Reading an antibody interface with an acyl carrier protein

The starting design is an antibody Fv that lays its third heavy-chain loop, CDR-H3, across a largely helical face of an acyl carrier protein from Novosphingobium sp. B1. Every structure and binding outcome here is predicted, and none is measured.

Target: MTLPDYITRYLRNPLICPRQDRITDPLATWSDLGMHDGARDLARWEIAMLIEDETGCPMIADDVIEKWETLADVAEAAMWFEGVVV

Starting design: VH: EVQLVESGGGVVQPGRSLRLSCAASGFTFSNYSMHWVRQAPGKGPEWVAVIRYNGSDKHSADSVKGRFTISRDNSFNTLYLQMNSLGPEDTAVYYCARSRSGSIKYLPLFRFDFWGQGTLVTVSS VL: QSVLTQPPSVSGAPGQRVTISCTGSSSNIGDDNYVHWYQQLPGRAPKLLIFDYNRRHSGVPDRFSGSKSGTSASLAITGLQTEDEAYYYCQSADTSLNALVFGGGTKVTVL

The predicted pose of the binder on its target:
Amino acid sequence: MTLPDYITRYLRNPLICPRQDRITDPLATWSDLGMHDGARDLARWEIAMLIEDETGCPMIADDVIEKWETLADVAEAAMWFEGVVV
Amino acid sequence: EVQLVESGGGVVQPGRSLRLSCAASGFTFSNYSMHWVRQAPGKGPEWVAVIRYNGSDKHSADSVKGRFTISRDNSFNTLYLQMNSLGPEDTAVYYCARSRSGSIKYLPLFRFDFWGQGTLVTVSS
Amino acid sequence: QSVLTQPPSVSGAPGQRVTISCTGSSSNIGDDNYVHWYQQLPGRAPKLLIFDYNRRHSGVPDRFSGSKSGTSASLAITGLQTEDEAYYYCQSADTSLNALVFGGGTKVTVL
Repeated sequence: MTLPDYITRYLRNPLICPRQDRITDPLATWSDLGMHDGARDLARWEIAMLIEDETGCPMIADDVIEKWETLADVAEAAMWFEGVVV
Repeated sequence: EVQLVESGGGVVQPGRSLRLSCAASGFTFSNYSMHWVRQAPGKGPEWVAVIRYNGSDKHSADSVKGRFTISRDNSFNTLYLQMNSLGPEDTAVYYCARSRSGSIKYLPLFRFDFWGQGTLVTVSS
Repeated sequence: QSVLTQPPSVSGAPGQRVTISCTGSSSNIGDDNYVHWYQQLPGRAPKLLIFDYNRRHSGVPDRFSGSKSGTSASLAITGLQTEDEAYYYCQSADTSLNALVFGGGTKVTVL
């Protein structure tokens, strides 16, 4: 299971993700990526917007986004929404 | 093509009210949070208010809180700003602007990827 | 009176590099709130130039770049061209004010 390129490109920004060495770990949490409290929320909603833009899916509900804790959660969500695009 | 067209500006006396409209086209309006941003002559922009994509949440700057009300009608692709108790400090070009949707509690996410041409509001005595 | 502070003007000759500072505080840029930059040509609405500190909006040349350090951000323009003459504004969010906040703007003059 791998992150889509458009998400990986977002995370490869050191100003956003301090622990560049952890981006390939599917079990990495936001904290493992070196994100501070506010930055975790920014990452969740920025990634949600990236998925919406790439897949054309309807806006992802807040309570779904709030459950994303690991890069695996994000990768799974991206795959699911890619699958609903006709 | 994406378009945002503001209207309803004009010259008004202090203490009066004015209602601005913004007609949207060329995109799915209900996918975007909408904002009013104003720019006084010779000054930088000042954020005024936001309304979430579905109209469920609103927030406005302290300088206009209680006087200005943002609203939207997704069936008519239109954004509104009701401005009451206008004073000289409210003189500005008023822009409508869109941002990708997010929870209003995450204001730090908002950036304005498209702005209308603006409508001038002048409050003079 | 702007929450974010920018120099009122900078200038450079064609081909040169100019930088524009955007100084904030611990309640905005220093609270890791993103910084965005807008270009405003005379008589026109602002256009998004740089977002999330250093990401270029679609169609923006790579001679525009952004950076951030501590409570400040910077926009750099290399290879300055006459069409770059405009006002430039930084924007962030302020958690104490619970508001989006802008700089006062910087006029770039091409000599």

Heavy- and light-chain residues carry the prefixes H: and L:, target residues have none, and numbering is sequential along each chain.

In CDR-H3, H:Y106 and H:L109 rest on a hydrophobic patch that includes L42 and W45. Around it, salt bridges join H:R100 to E52 and D53, H:K105 to E66, and H:R111 and L:R55 to E46. From CDR-H2, H:R52 pairs with D62 and H:Y53 touches M59, while the light chain covers Y10, N13 and L15. Each new design is compared with the working design, the best so far, which is initially this one.

The first design combines H:L109E, H:R111Q and L:D32N. The leucine lies against L42 and W45, the arginine pairs with E46, and the aspartate grazes H36 and L42. The combination is expected to reduce affinity sharply, and no reliable pose emerges. Putting a carboxylate on a hydrophobic patch while removing a nearby positive charge plausibly costs both packing and attraction.

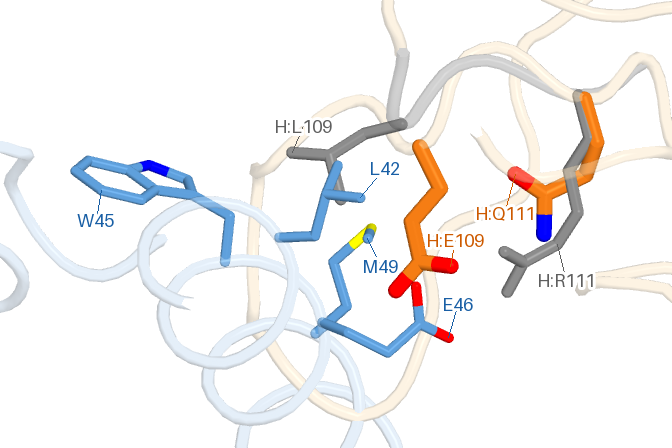
H:L109E and H:R111Q are overlaid on the earlier pose near L42, W45, E46 and M49, with old side chains gray, new ones orange and target residues blue. These views use one predicted model apiece and draw its polar contacts as dashes; the description keeps to bonds found in a majority of the models.

Next, H:Y106K and L:Y34H replace two tyrosines, the first packed against D41 and W45, the second hydrogen-bonded to Y10 and touching L42. A large drop in affinity is expected, with no dependable placement of the antibody. Histidine is shorter than tyrosine and may miss Y10, though the lysine could also be responsible.

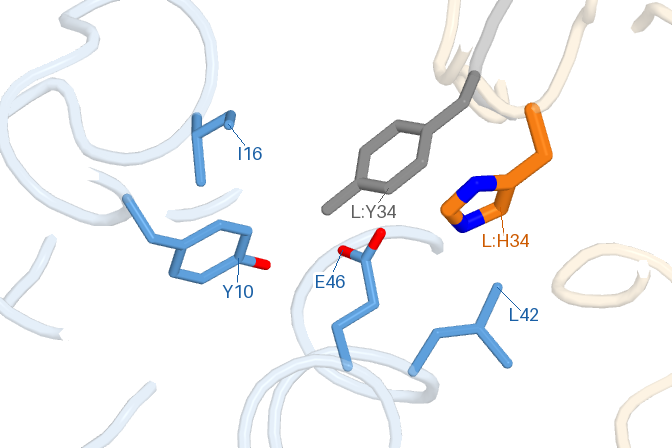
L:Y34H is shown with Y10, I16, L42 and E46.

H:R111Y and L:D52Y both concern E46, which attracts the arginine and sits close to the like-charged aspartate. Together they are expected to reduce affinity greatly. The pose is uncertain, but losing a salt bridge and fitting two bulky rings around one glutamate may outweigh any relief from repulsion.

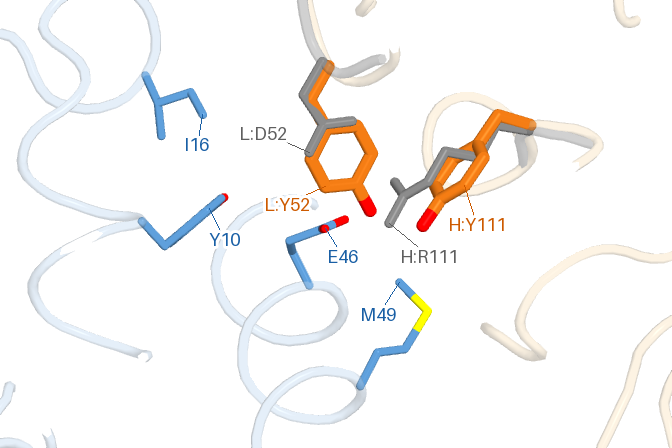
L:D52Y and H:R111Y are overlaid on the earlier pose beside Y10, I16, E46 and M49.

With H:R52S and H:R111V, the arginines paired with D62 and E46 become small and neutral. Expected affinity falls steeply. Neither replacement keeps a stable contact. H:R100 trades E52 for E46, H:Y106 leaves W45, and H:S101 and H:S103 pick up M49 and D62, respectively. The loop appears to shift to satisfy the abandoned acids, at the cost of its original fit.

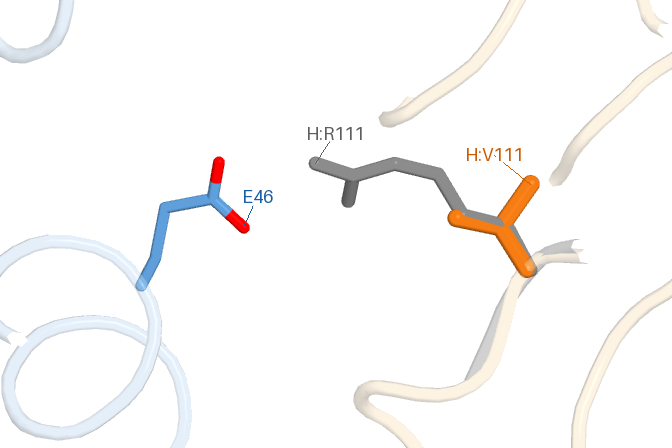
H:R111V is shown beside E46.

Another design pairs H:L109Y, at the contact with L42 and W45, with H:R111I, at the salt bridge to E46. This is expected to reduce affinity severely and yields no trustworthy pose. Isoleucine cannot compensate the charge on E46, so the result need not mean that a ring is unsuitable at H:109.

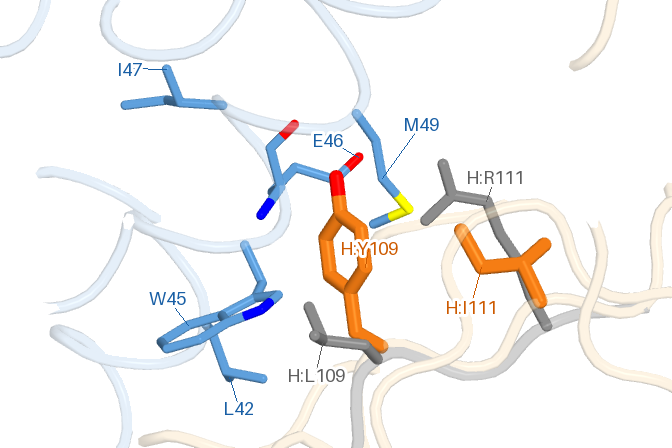
H:L109Y and H:R111I are overlaid on the earlier pose among L42, W45, E46, I47 and M49.

H:K105A removes the lysine paired with E66, and L:D52M replaces the aspartate near E46. Affinity is expected to be much lower, and the antibody finds no convincing position. The lost ion pair is one possible cause, and poor accommodation of the longer methionine is another.

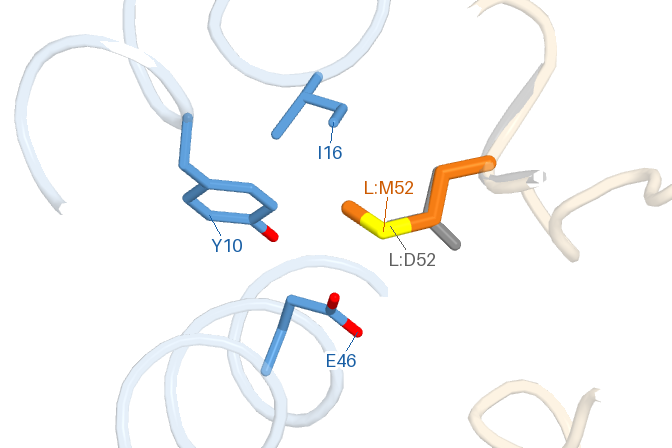
L:D52M is overlaid on the earlier pose near Y10, I16 and E46.

H:S103R lengthens a serine that only brushes W45 and D62, while H:R111S shortens the partner of E46. The pair is expected to reduce affinity drastically, again without a settled pose. Net charge is unchanged, which suggests that where an arginine sits matters. Every replacement of H:R111 so far has fared badly, although always alongside another substitution.

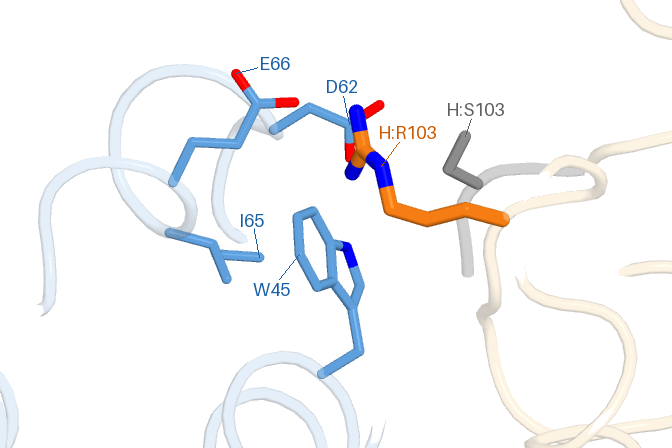
H:S103R is overlaid on the earlier pose near W45, D62, I65 and E66.

H:R100F and L:R55I make two arginines hydrophobic. The first lies along M49 and pairs with E52 and D53, and the second pairs with E46. These substitutions are expected to reduce affinity. The phenylalanine packs against W45 and M49, and H:P108 gains L42, but the isoleucine merely skims N13. The added packing apparently does not repay the lost salt bridges.

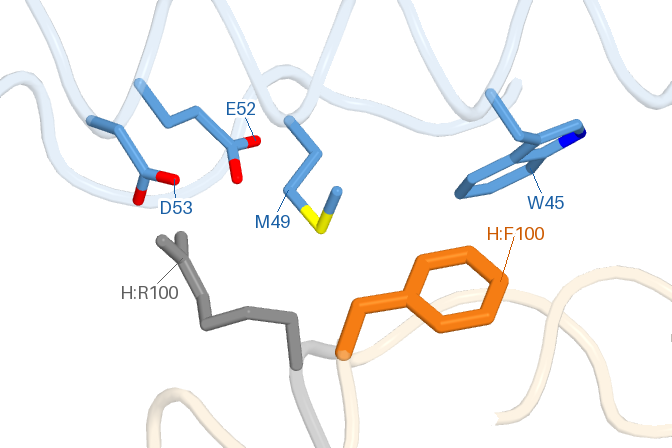
H:R100F is shown with W45, M49, E52 and D53.

H:R52K, H:S101R and H:Y106Q alter the partner of D62, a serine touching M59, and the tyrosine against D41 and W45. Affinity is expected to stay about the same, so the start remains the working design. H:R101 packs against W45 and M59 and forms salt bridges with E52 and D62. H:Q106 retains W45, while H:K52 hardly reaches D62. Gains and losses may cancel.

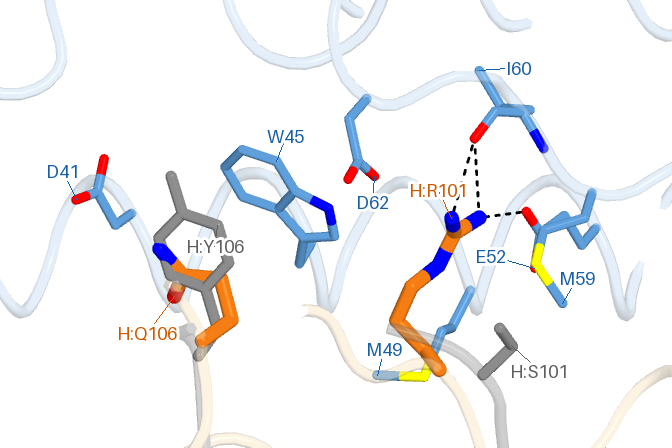
H:S101R and H:Y106Q are shown with D41, W45, M49, E52, M59, I60 and D62.

The next design makes H:S101R and H:Y106Q, again replacing the contacts with M59 and with D41 and W45. It keeps H:R52 and adds L:D31G at an aspartate with no lasting target contact. This set is expected to enhance affinity, and all three substitutions enter the working design. H:R101 bridges E52 and D62, packs against M59 and hydrogen-bonds to the I60 backbone. H:Q106 only grazes D41 and L:G31 stays clear of the target, while H:P108 gains L42 and H:L109 gains E46. Arginine suits this site, with a long stem for the methionine and a charged tip for the acids. Yet the previous design had it too, so keeping H:R52 or removing the charge at L:31 probably matters as well.

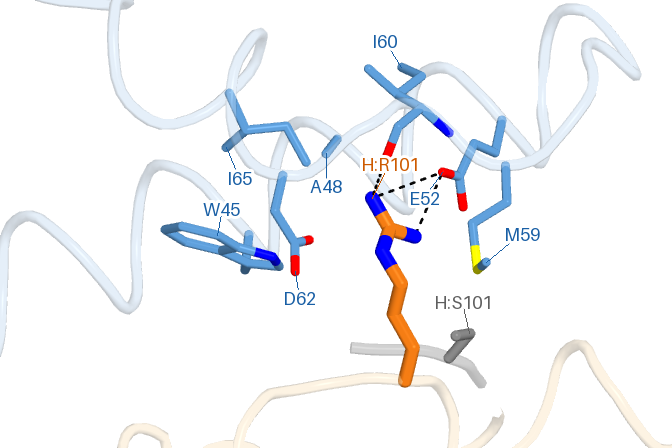
H:S101R is shown with W45, A48, E52, M59, I60, D62 and I65.

H:D57E in CDR-H2 and H:F110I in CDR-H3 change residues that have no persistent contact with the target. They are expected to enhance affinity, and both are carried forward. Neither new residue engages the target, but H:R101 gains M49, and H:Q106 packs against W45 and hydrogen-bonds to D62. H:L109 and L:Y34 lose their packing with E46. An indirect adjustment of CDR-H3 is possible, though the contacts do not establish the cause.

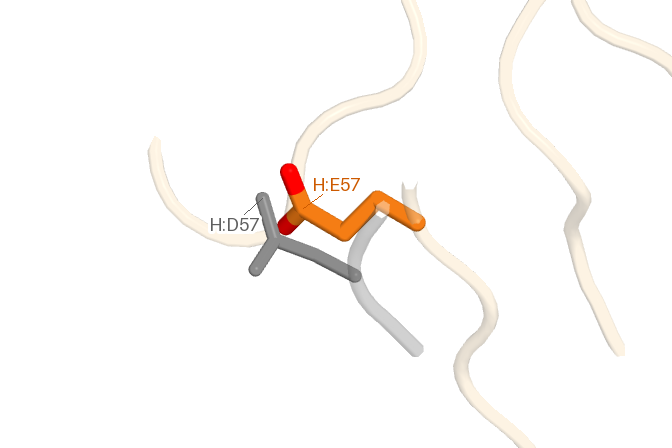
H:D57E is shown, with no target residue near enough to draw.

On the light chain, L:Y34T and L:Y53V shrink two tyrosines. L:Y34 hydrogen-bonds to Y10 and lies against I16 and L42, while L:Y53 covers L15 and I16. The expected result is a major loss of affinity. Neither replacement holds a contact, probably because these short, branched side chains cannot span the distance the rings did.

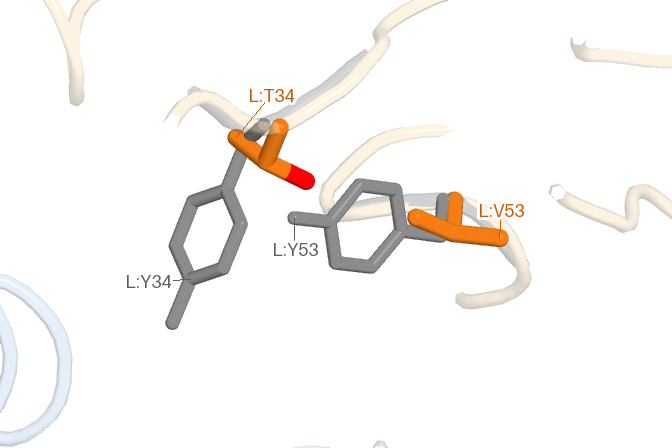
L:Y34T and L:Y53V are shown with the old binder overlaid on the new pose and no target residue near enough to draw.

H:N31T, H:R100G and L:D52I come next. The asparagine lightly touches M59, the arginine contacts M49 and pairs with E52 and D53, and the aspartate faces E46. This design is expected to reduce affinity. L:I52 packs against Y10, I16 and E46, and H:T31 still grazes M59. However, H:G100 makes only a glancing contact with M49, and H:Q106 loses its hydrogen bond to D62. As with phenylalanine at H:100, the missing salt bridges are a likely cost, and they could mask a benefit from the isoleucine.

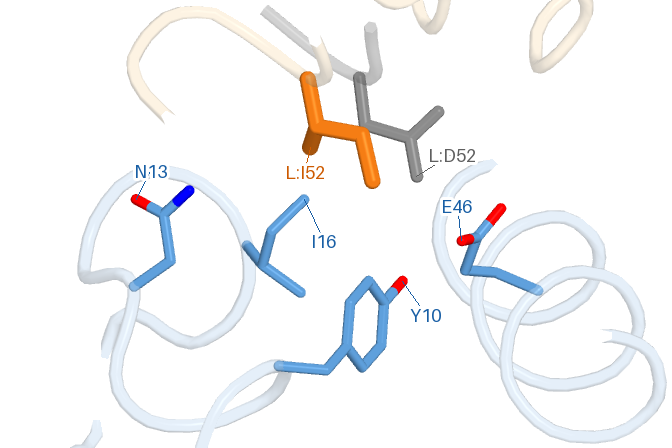
L:D52I is shown with Y10, N13, I16 and E46.

H:R101G removes the side chain that now touches M49 and M59, pairs with E52 and bonds to the I60 backbone. It comes with L:D32W, at an aspartate resting on G38 and A39. Affinity is expected to fall a long way. The tryptophan extends its packing to H36 and L:Y34 packs against Y10, but the glycine scarcely meets the methionines and H:Q106 again lets go of D62. Losing the arginine's anchoring, perhaps with added loop flexibility, is the likelier explanation.

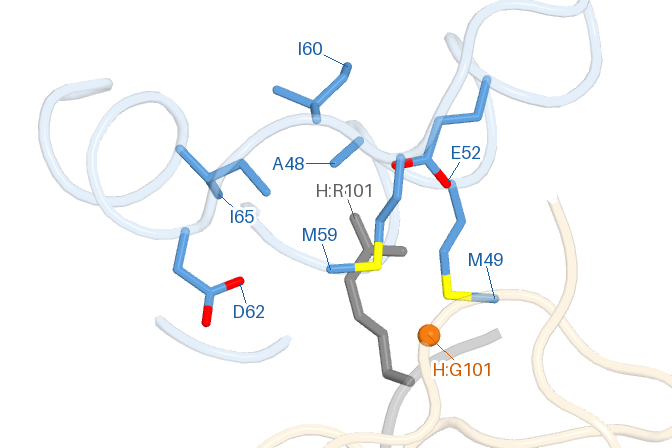
H:R101G is shown with A48, M49, E52, M59, I60, D62 and I65.

H:N54D changes a CDR-H2 residue with no stable contact, and H:L109F enlarges the leucine now lying against W45 and M49. The pair is expected to enhance affinity and joins the working design. H:F109 covers L42, W45, E46 and M49, while H:D54 remains off the target. H:K105 regains its salt bridge with E66 and L:N54 its contact with L15, although H:R101 leaves M49. The ring probably fills the patch better than leucine. Unlike the earlier tyrosine, it has no hydroxyl to bury and is tested with H:R111 intact.

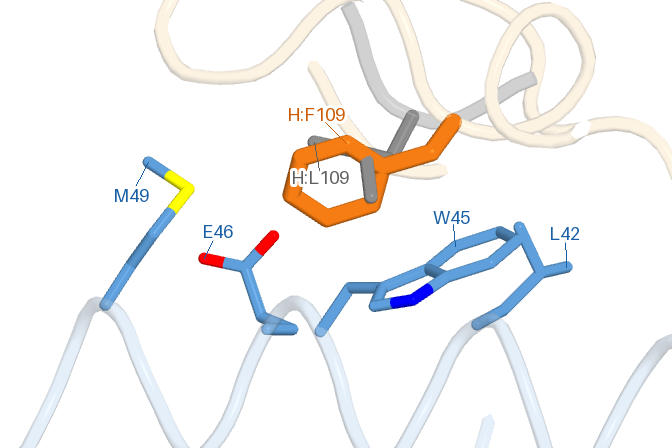
H:L109F is shown with L42, W45, E46 and M49.

This last design is the best overall, with a confidently modelled interface and a much higher expected affinity than the start. It carries H:N54D, H:D57E, H:S101R, H:Y106Q, H:L109F, H:F110I and L:D31G.

Final design: VH: EVQLVESGGGVVQPGRSLRLSCAASGFTFSNYSMHWVRQAPGKGPEWVAVIRYDGSEKHSADSVKGRFTISRDNSFNTLYLQMNSLGPEDTAVYYCARSRRGSIKQLPFIRFDFWGQGTLVTVSS VL: QSVLTQPPSVSGAPGQRVTISCTGSSSNIGGDNYVHWYQQLPGRAPKLLIFDYNRRHSGVPDRFSGSKSGTSASLAITGLQTEDEAYYYCQSADTSLNALVFGGGTKVTVL

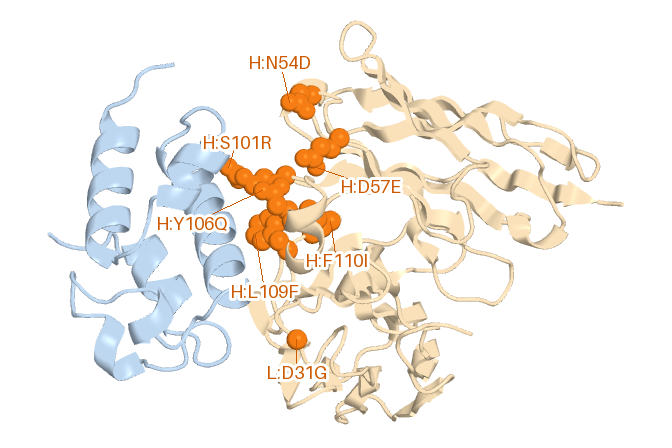
The whole final complex is shown with the target pale blue, the binder pale orange and the side chains that differ from the start as orange spheres.

For this target, the predictions favor a hydrophobic center ringed by well-placed positive charges. Phenylalanine at H:109 suits the patch of L42, W45 and M49, and glutamine at H:106 can touch W45 while bonding to D62. The acidic rim favors arginine at H:100 for E52 and D53, at H:101 for E52 and D62, and at H:111 and L:55 for E46, with lysine at H:105 for E66. Tyrosines at L:34 and L:53 provide the reach to Y10, I16 and L15.

The predictions disfavor neutralizing those basic residues, shrinking the light-chain tyrosines or putting an acid on the hydrophobic patch. Replacing L:D52 remains an open question, because each attempt also removed a salt bridge. Since no substitution was tested alone, these preferences are inferences from combinations.